Substitutions in a minibinder against a DUF2294 domain-containing protein

Target sequence: MLTAVSNGMVALLKEFYGRGPTQAKTYYQDDLVVCLLRGGFTRVEETLLDGGRGTAVIEQRMAFQEVMRDRFTAVIEHATGRPVVGFMSGNQQDPDMICEVFVLSPSDLLVEDQHPASASD

Starting binder sequence: GYEELLEELKEKIEEFYYKVKDFEKSISGMSEDDKFKKFKELFKETLSINEVAVELYEKKGGSEEQIKKLDELLDEFHKNFNFFIKVFKN

Modelled complex:
């Protein structure tokens, strides 16, 4: 499940930018899923960041992530089986990090005292 | 040279703007799949524009006036990029 999320995020980024980040790690705790991506900026973006166009590069990444909201949340919903109700993104230079944050609907599996979840065939 | 790259950058930024204007006119009649396919095409053009900008940064040796022109073109591109996103998001 966590690997599927990481691979899905890397694949979507690679589809648009021609390359994906060098590292991806997904954290999943309760209603929170965080995908942390490292080495995601392209060589072109790194040159622009170093050349004083950092604001434009970061804003372009943020805009891209907003456009990709539905595709990113589809990866999470498919992997977890839970609806996504919150989505937030971050981009940072030094170190190069991209962060995708998802808040899920509460799981019914945690309501054992009220009505136990059951799988019946 | 530097001036030839500046002209290439200007042409790409202008072409991108007009393609986004065309997208604006047609987007309401497109399926969601066609909208996304067109977005991907135009997004990749923004990557190509950034490649030319990087070539100018790496080339060095531009006059003060040419460097100012580069900055003005990149500011224009940033505005055109924001317009592109607005068109897609409606």
């Amino acid at each position: 499940m966590l690997t599927a999320v990481s691979n899905g995020m890397v694949a979507l980024l690679k589809e648009f930018y021609g390359r994906g980040p060098t590292q991806a790690k997904t954290y999943y705790q309760d209603d929170l899923v965080v995908c942390l991506l490292r080495g995601g900026f392209t060589r072109v973006e790194e040159t622009l960041l170093d050349g004083g166009r950092g604001t434009a590069v970061i804003e372009q990444r943020m805009a891209f992530q907003e456009v990709m909201r539905d595709r990113f949340t589809a990866v999470i919903e498919h992997a977890t089986g839970r609806p996504v109700v919150g989505f937030m993104s971050g981009n940072q230079q030094d170190p190069d990090m991209i962060c995708e944050v998802f808040v899920l609907s509460p799981s019914d599996l945690l309501v054992e005292d009220q009505h136990p979840a059951s799988a019946s065939d | 040279g530097y001036e030839e790259l500046l002209e290439e950058l200007k042409e790409k930024i202008e072409e991108f703007y007009y393609k986004v204007k065309d997208f604006e006119k047609s987007i309401s009649g497109m399926s969601e799949d066609d909208k996304f396919k067109k977005f991907k095409e135009l997004f990749k053009e923004t990557l190509s524009i950034n490649e030319v900008a990087v070539e100018l940064y790496e080339k060095k040796g531009g006059s003060e006036e040419q460097i100012k022109k580069l900055d003005e073109l990149l500011d224009e591109f940033h505005k055109n990029f924001n317009f592109f996103i607005k068109v897609f998001k409606n």

The target was a DUF2294 domain-containing protein from Thermoleophilia, possibly just one domain of it. The 90-residue binder laid its second and third helices against a helical site. One part of that site was largely hydrophobic, around the target's Phe16, Tyr17, Phe64 and Val67. Another placed its Val44, Thr47 and Leu48 near the polar Arg53, Glu59 and Gln60.

All structures and effects described here came from computation, not experiment. Each mutant was built on and compared with the incumbent, the best design up to that point.

(1) Asn50→Thr changed a helix 2 residue that packed against the target's Leu48 and hydrogen-bonded to its Gln60. Predicted affinity went down. Threonine touched the target's Val44 and Leu48 but lost the hydrogen bond, probably because its hydroxyl could not reach as far as the amide.

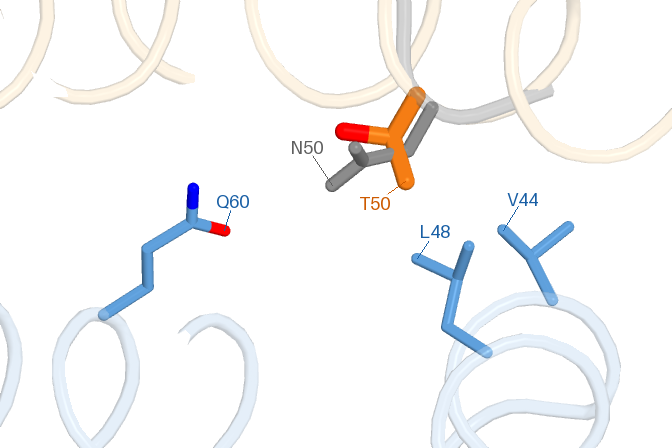
Asn50→Thr beside Val44, Leu48 and Gln60, with the old side chain gray, the new one orange and target residues blue. The close-ups each come from a single predicted structure, whose polar contacts are dashed; the text counts only contacts that most of the models share.

(2) Tyr57→Glu and Glu58→Asp came together in helix 2. The tyrosine had rested on the target's Leu48 and Arg53, and the glutamate had formed a salt bridge with its Arg43. The model marked this as probably a worse binder. No reliable pose emerged, so lost aromatic packing and a shortened acid were only possible explanations.

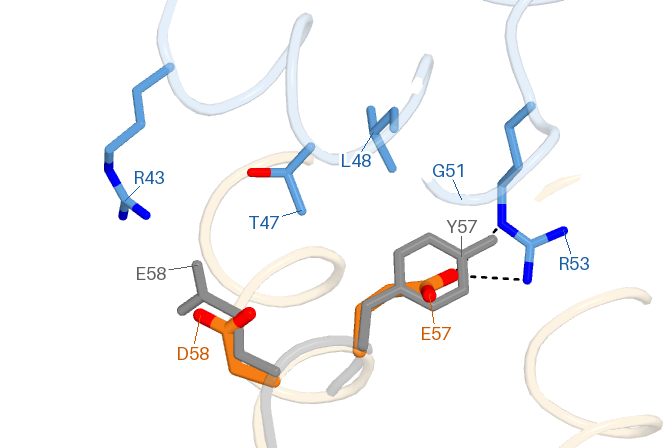
Tyr57→Glu and Glu58→Asp near the target's Arg43, Leu48 and Arg53.

(3) His78→Phe replaced a helix 3 residue that touched the target's Ala56 and hydrogen-bonded to its Glu59. Applied to this binder, it was predicted to loosen binding. Phenylalanine lay against the target's Arg53, Ala56 and Gln60, but the Glu59 bond vanished, as did the bond from binder Asn50 to Gln60. This polar patch apparently needed a hydrogen-bonding partner.

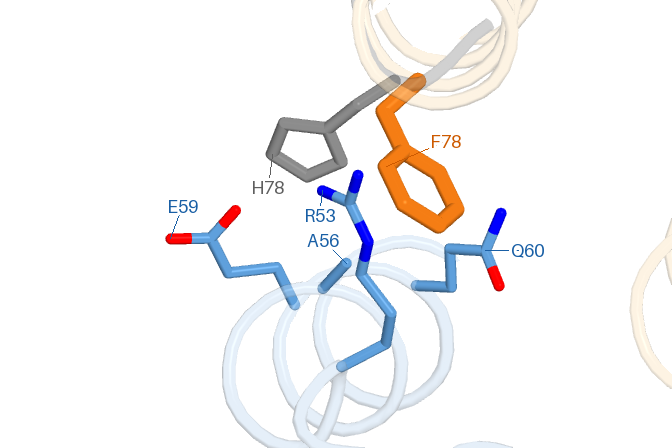
His78→Phe among the target's Arg53, Ala56, Glu59 and Gln60.

(4) Phe36→Ser removed a helix 2 ring that contacted the target's Phe16, Met68 and Arg71. On this prediction, binding would be about the same, and the incumbent stayed. Serine hydrogen-bonded to the target's Arg71, which may have offset the lost packing.

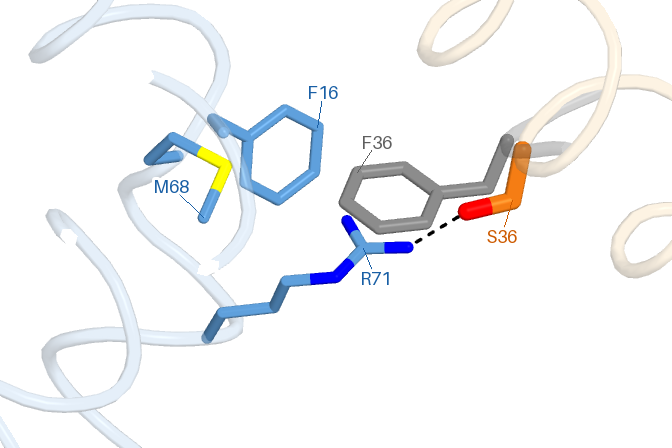
Phe36→Ser beside the target's Phe16, Met68 and Arg71.

(5) Phe43→Leu, Leu47→Ile and Leu74→His were combined. In helix 2, Phe43 had met the target's Phe16, Tyr17 and Phe64, and Leu47 its Tyr17; in helix 3, Leu74 had touched its Arg53. The predicted strength of binding shrank. The mutant could not be placed confidently. A poorer fit to the aromatic patch was plausible, but no substitution could be singled out.

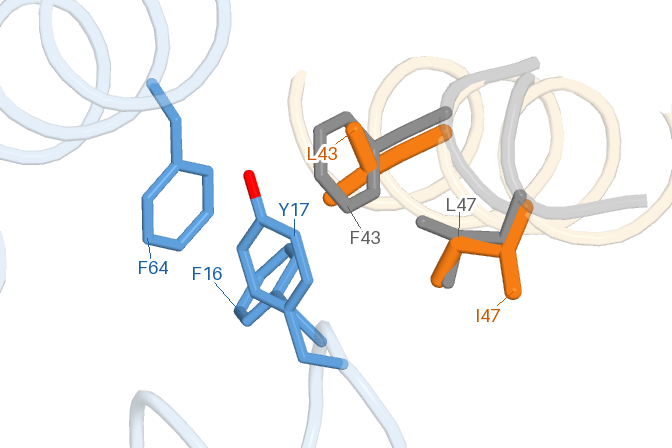
Phe43→Leu and Leu47→Ile facing the target's Phe16, Tyr17 and Phe64.

(6) Leu47→Tyr, Ala53→Gly and Glu58→Ser all fell in helix 2. The old residues had, respectively, packed on the target's Tyr17, grazed its Leu48 and paired with its Arg43. Predicted affinity fell sharply. Without a trustworthy pose, crowding by tyrosine, a helix loosened by glycine and the lost charge all remained candidates.

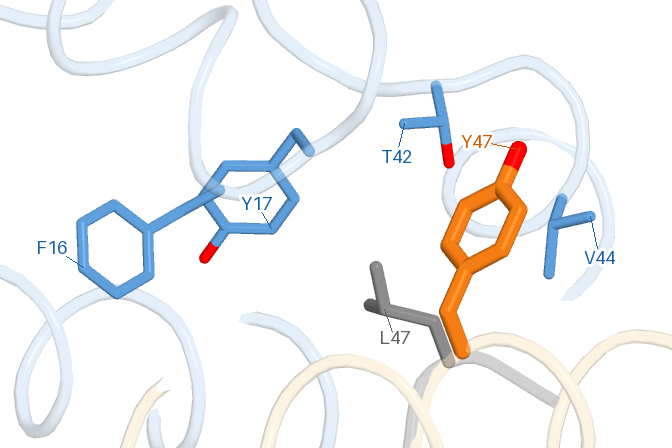
Leu47→Tyr near the target's Phe16, Tyr17 and Val44.

(7) Leu74→Tyr enlarged a helix 3 residue that touched only the target's Arg53. The model judged this probably a better binder, and it became the incumbent. Tyrosine spanned the target's Leu48, Arg53 and Ala56 and hydrogen-bonded to its Gln60. Binder Tyr57 and Glu58 also gained hydrogen bonds, to the target's Arg53 and Thr47 respectively. The longer side chain and the adjustments around it likely improved the fit together.

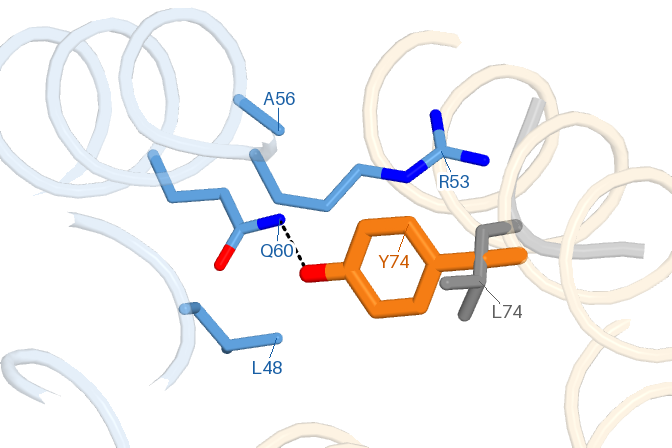
Leu74→Tyr among the target's Leu48, Arg53, Ala56 and Gln60.

(8) Lys40→Tyr, Asn50→His and Lys89→Leu spanned both helices. Lys40 had packed on the target's Phe16 and formed a salt bridge with its Glu15, Asn50 had bonded to its Gln60, and Lys89 had paired with its Glu66. Together they were predicted to yield a much looser binder. No dependable pose was found, though removing several polar partners at once could have been responsible.

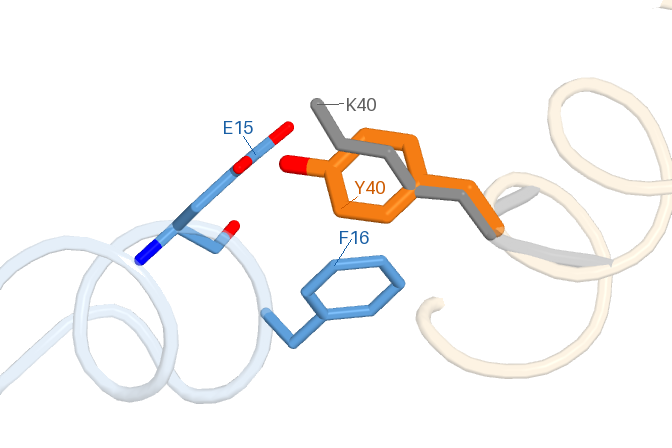
Lys40→Tyr beside the target's Glu15 and Phe16, with the mutant laid onto the earlier design's pose.

(9) Asp71→Gln neutralized a helix 3 residue that held the target's Arg53 through a salt bridge and a backbone hydrogen bond. On this prediction, binding would be weaker. Glutamine still hydrogen-bonded to that arginine, suggesting that the negative charge was what mattered.

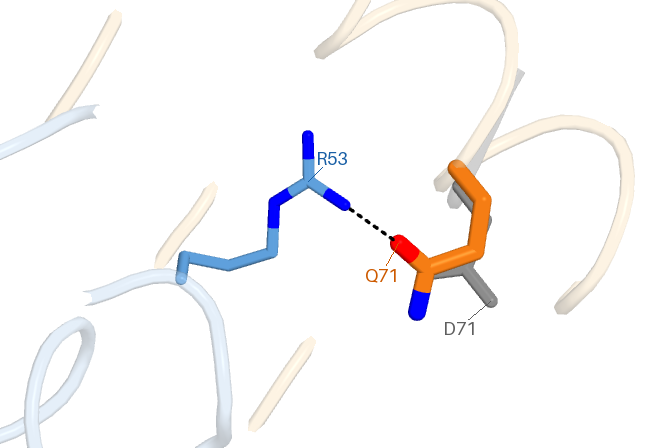
Asp71→Gln beside the target's Arg53.

(10) Asn50→Gly removed the helix 2 amide bonded to the target's Gln60, while Asp75→Glu lengthened a helix 3 acid paired with its Arg53. The computed strength of binding declined. Glycine only brushed the target's Val44, and glutamate found no lasting partner. Binder Tyr74 lost its hold on the target's Arg53 and Gln60, although binder His78 picked up Gln60. Either substitution might have unsettled this polar network.

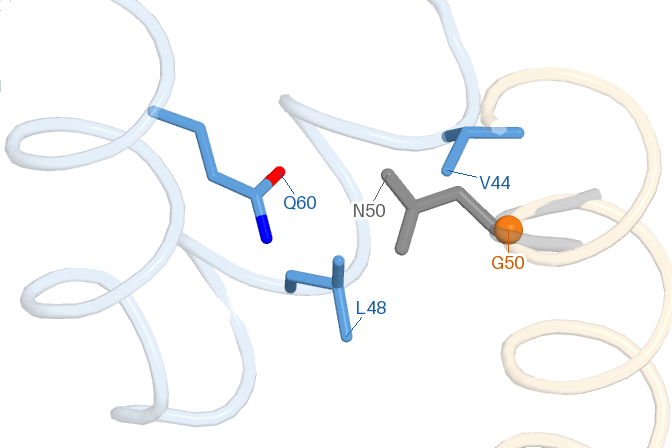
Asn50→Gly near the target's Val44, Leu48 and Gln60.

(11) His78→Gln and Phe88→Tyr were paired in helix 3. The histidine had contacted the target's Ala56 and Glu59, and the phenylalanine its Val67. Predicted affinity went up, and both were carried forward. Glutamine kept the Ala56 contact and hydrogen-bonded to the target's Gln60 instead of Glu59, while tyrosine stayed on Val67. Unlike phenylalanine at 78, the amide preserved polar bonding, but its contribution was not isolated.

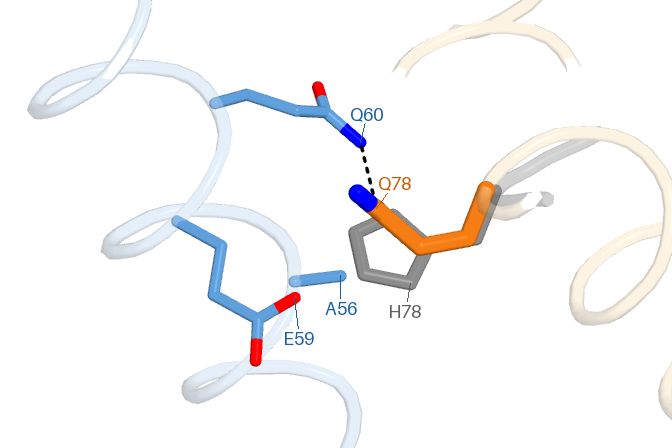
His78→Gln beside the target's Ala56, Glu59 and Gln60.

(12) Val54→Ala in helix 2 accompanied Asn82→Arg and Lys89→His in helix 3. Valine had packed on the target's Val44, Thr47 and Leu48, Asn82 had no stable contact, and Lys89 by now only skimmed its Glu66 and Val67. The model rated this probably a better binder, making it the incumbent. Alanine kept valine's partners, arginine formed a salt bridge with the target's Glu59, and histidine rested on its Val67.

Elsewhere, binder Glu51, Gln78 and Phe81 gained contacts with the target's Val44, Glu59 and Ala63, respectively. Binder Glu58 lost its bond to the target's Thr47, and binder Ile85 left Val67. Closer seating and the new charge pair may both have helped.

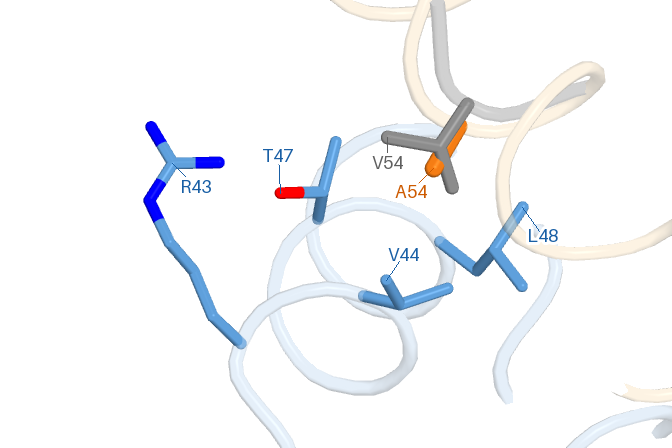
Val54→Ala against the target's Val44, Thr47 and Leu48.

(13) Tyr74→Ile replaced the ring that lay on the target's Arg53 and Ala56 and bonded to its Gln60. It was predicted to yield a looser binder. Isoleucine retained only Arg53, although binder Glu58 regained its bond to the target's Thr47. Shorter reach and a branched shape, less suited to helices, may have combined to hurt.

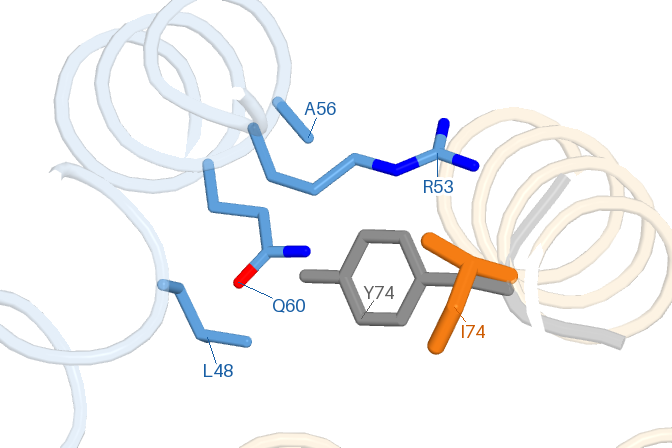
Tyr74→Ile near the target's Arg53, Ala56 and Gln60.

(14) Ala54→Tyr and Asp75→Trp added bulk where alanine met the target's Val44, Thr47 and Leu48 and aspartate paired with its Arg53. On this prediction, binding would be far weaker. Tyrosine lost Leu48, tryptophan made no steady contact, and binder Glu51, Asp71 and Tyr74 each lost an interaction. Crowding and the missing salt bridge were both plausible causes.

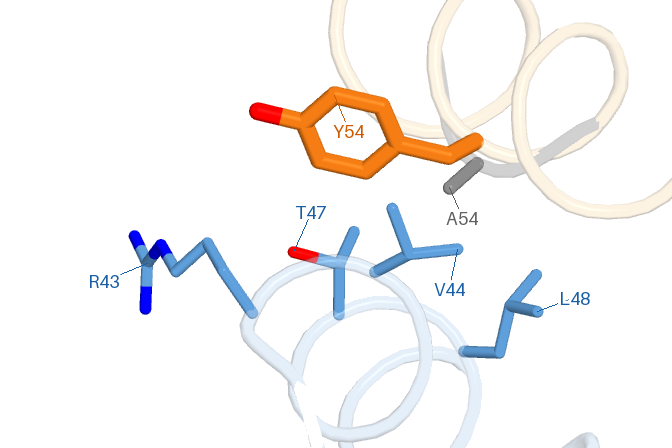
Ala54→Tyr against the target's Val44, Thr47 and Leu48.

(15) Lys44→Tyr changed a helix 2 residue that hydrogen-bonded to the backbone of the target's Glu15. The predicted strength of binding held roughly steady, so the incumbent remained. Tyrosine kept that bond and packed on the target's Phe16, but binder Phe39 lost Phe16, apparently an even trade.

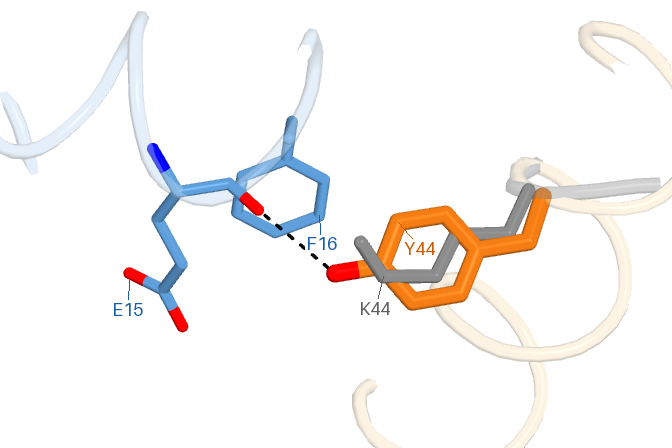
Lys44→Tyr beside the target's Glu15 and Phe16.

(16) Tyr57→Phe and Tyr74→Leu replaced residues hydrogen-bonded to the target's Arg53 and Gln60, respectively; Tyr57 also packed on its Leu48 and Arg53, and Tyr74 on its Arg53 and Ala56. Predicted affinity stayed about the same, and neither was kept. Both bonds disappeared, leucine touched only Arg53, and binder Ala54 lost Leu48. Phenylalanine added the target's Gly51, and binder Glu58 bonded to its Thr47. These gains may have compensated, though the contacts did not fully explain why leucine was tolerated here after mutants 7 and 13.

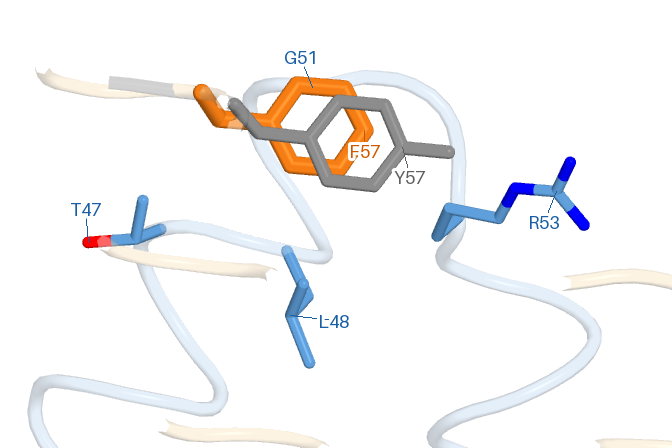
Tyr57→Phe near the target's Leu48, Gly51 and Arg53.

The best design overall was mutant 12, carrying Val54→Ala, Leu74→Tyr, His78→Gln, Asn82→Arg, Phe88→Tyr and Lys89→His. It had a confidently modelled interface and was predicted to bind far better than the start.

Final binder sequence: GYEELLEELKEKIEEFYYKVKDFEKSISGMSEDDKFKKFKELFKETLSINEVAAELYEKKGGSEEQIKKLDELYDEFQKNFRFFIKVYHN

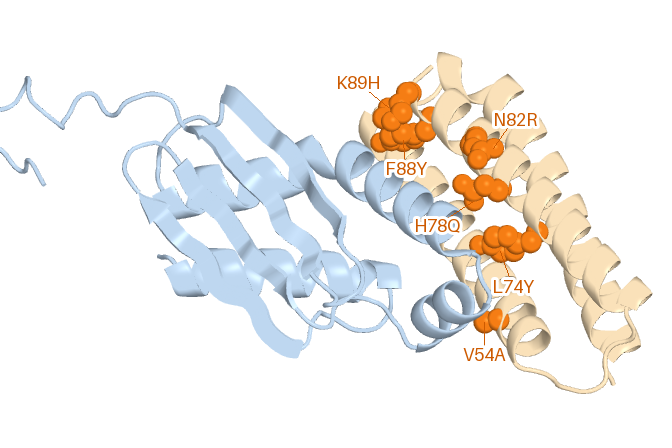
The final complex, with the target pale blue, the binder pale orange and side chains that differ from the start as orange spheres.

The predictions favored a binder that matched the target's polar patch: aspartates at binder positions 71 and 75 for Arg53, asparagine at 50 for Gln60, and glutamine at 78 with arginine at 82 around Gln60 and Glu59. Tyrosine at 74 helped, though leucine sufficed alongside Phe57. The evidence for 75, 78 and 82 rested partly or wholly on combined substitutions.

The favored designs also kept binder Phe43 and Leu47 on the target's aromatic patch, a small residue at 54, a ring at 57 over the target's Leu48, and a ring at 88 on its Val67. Binder positions 36 and 44 tolerated the changes tried. The predictions argued against neutralizing 71, shortening 50, or placing phenylalanine at 78 or isoleucine at 74, and most strongly against combinations that added bulk while removing charged partners.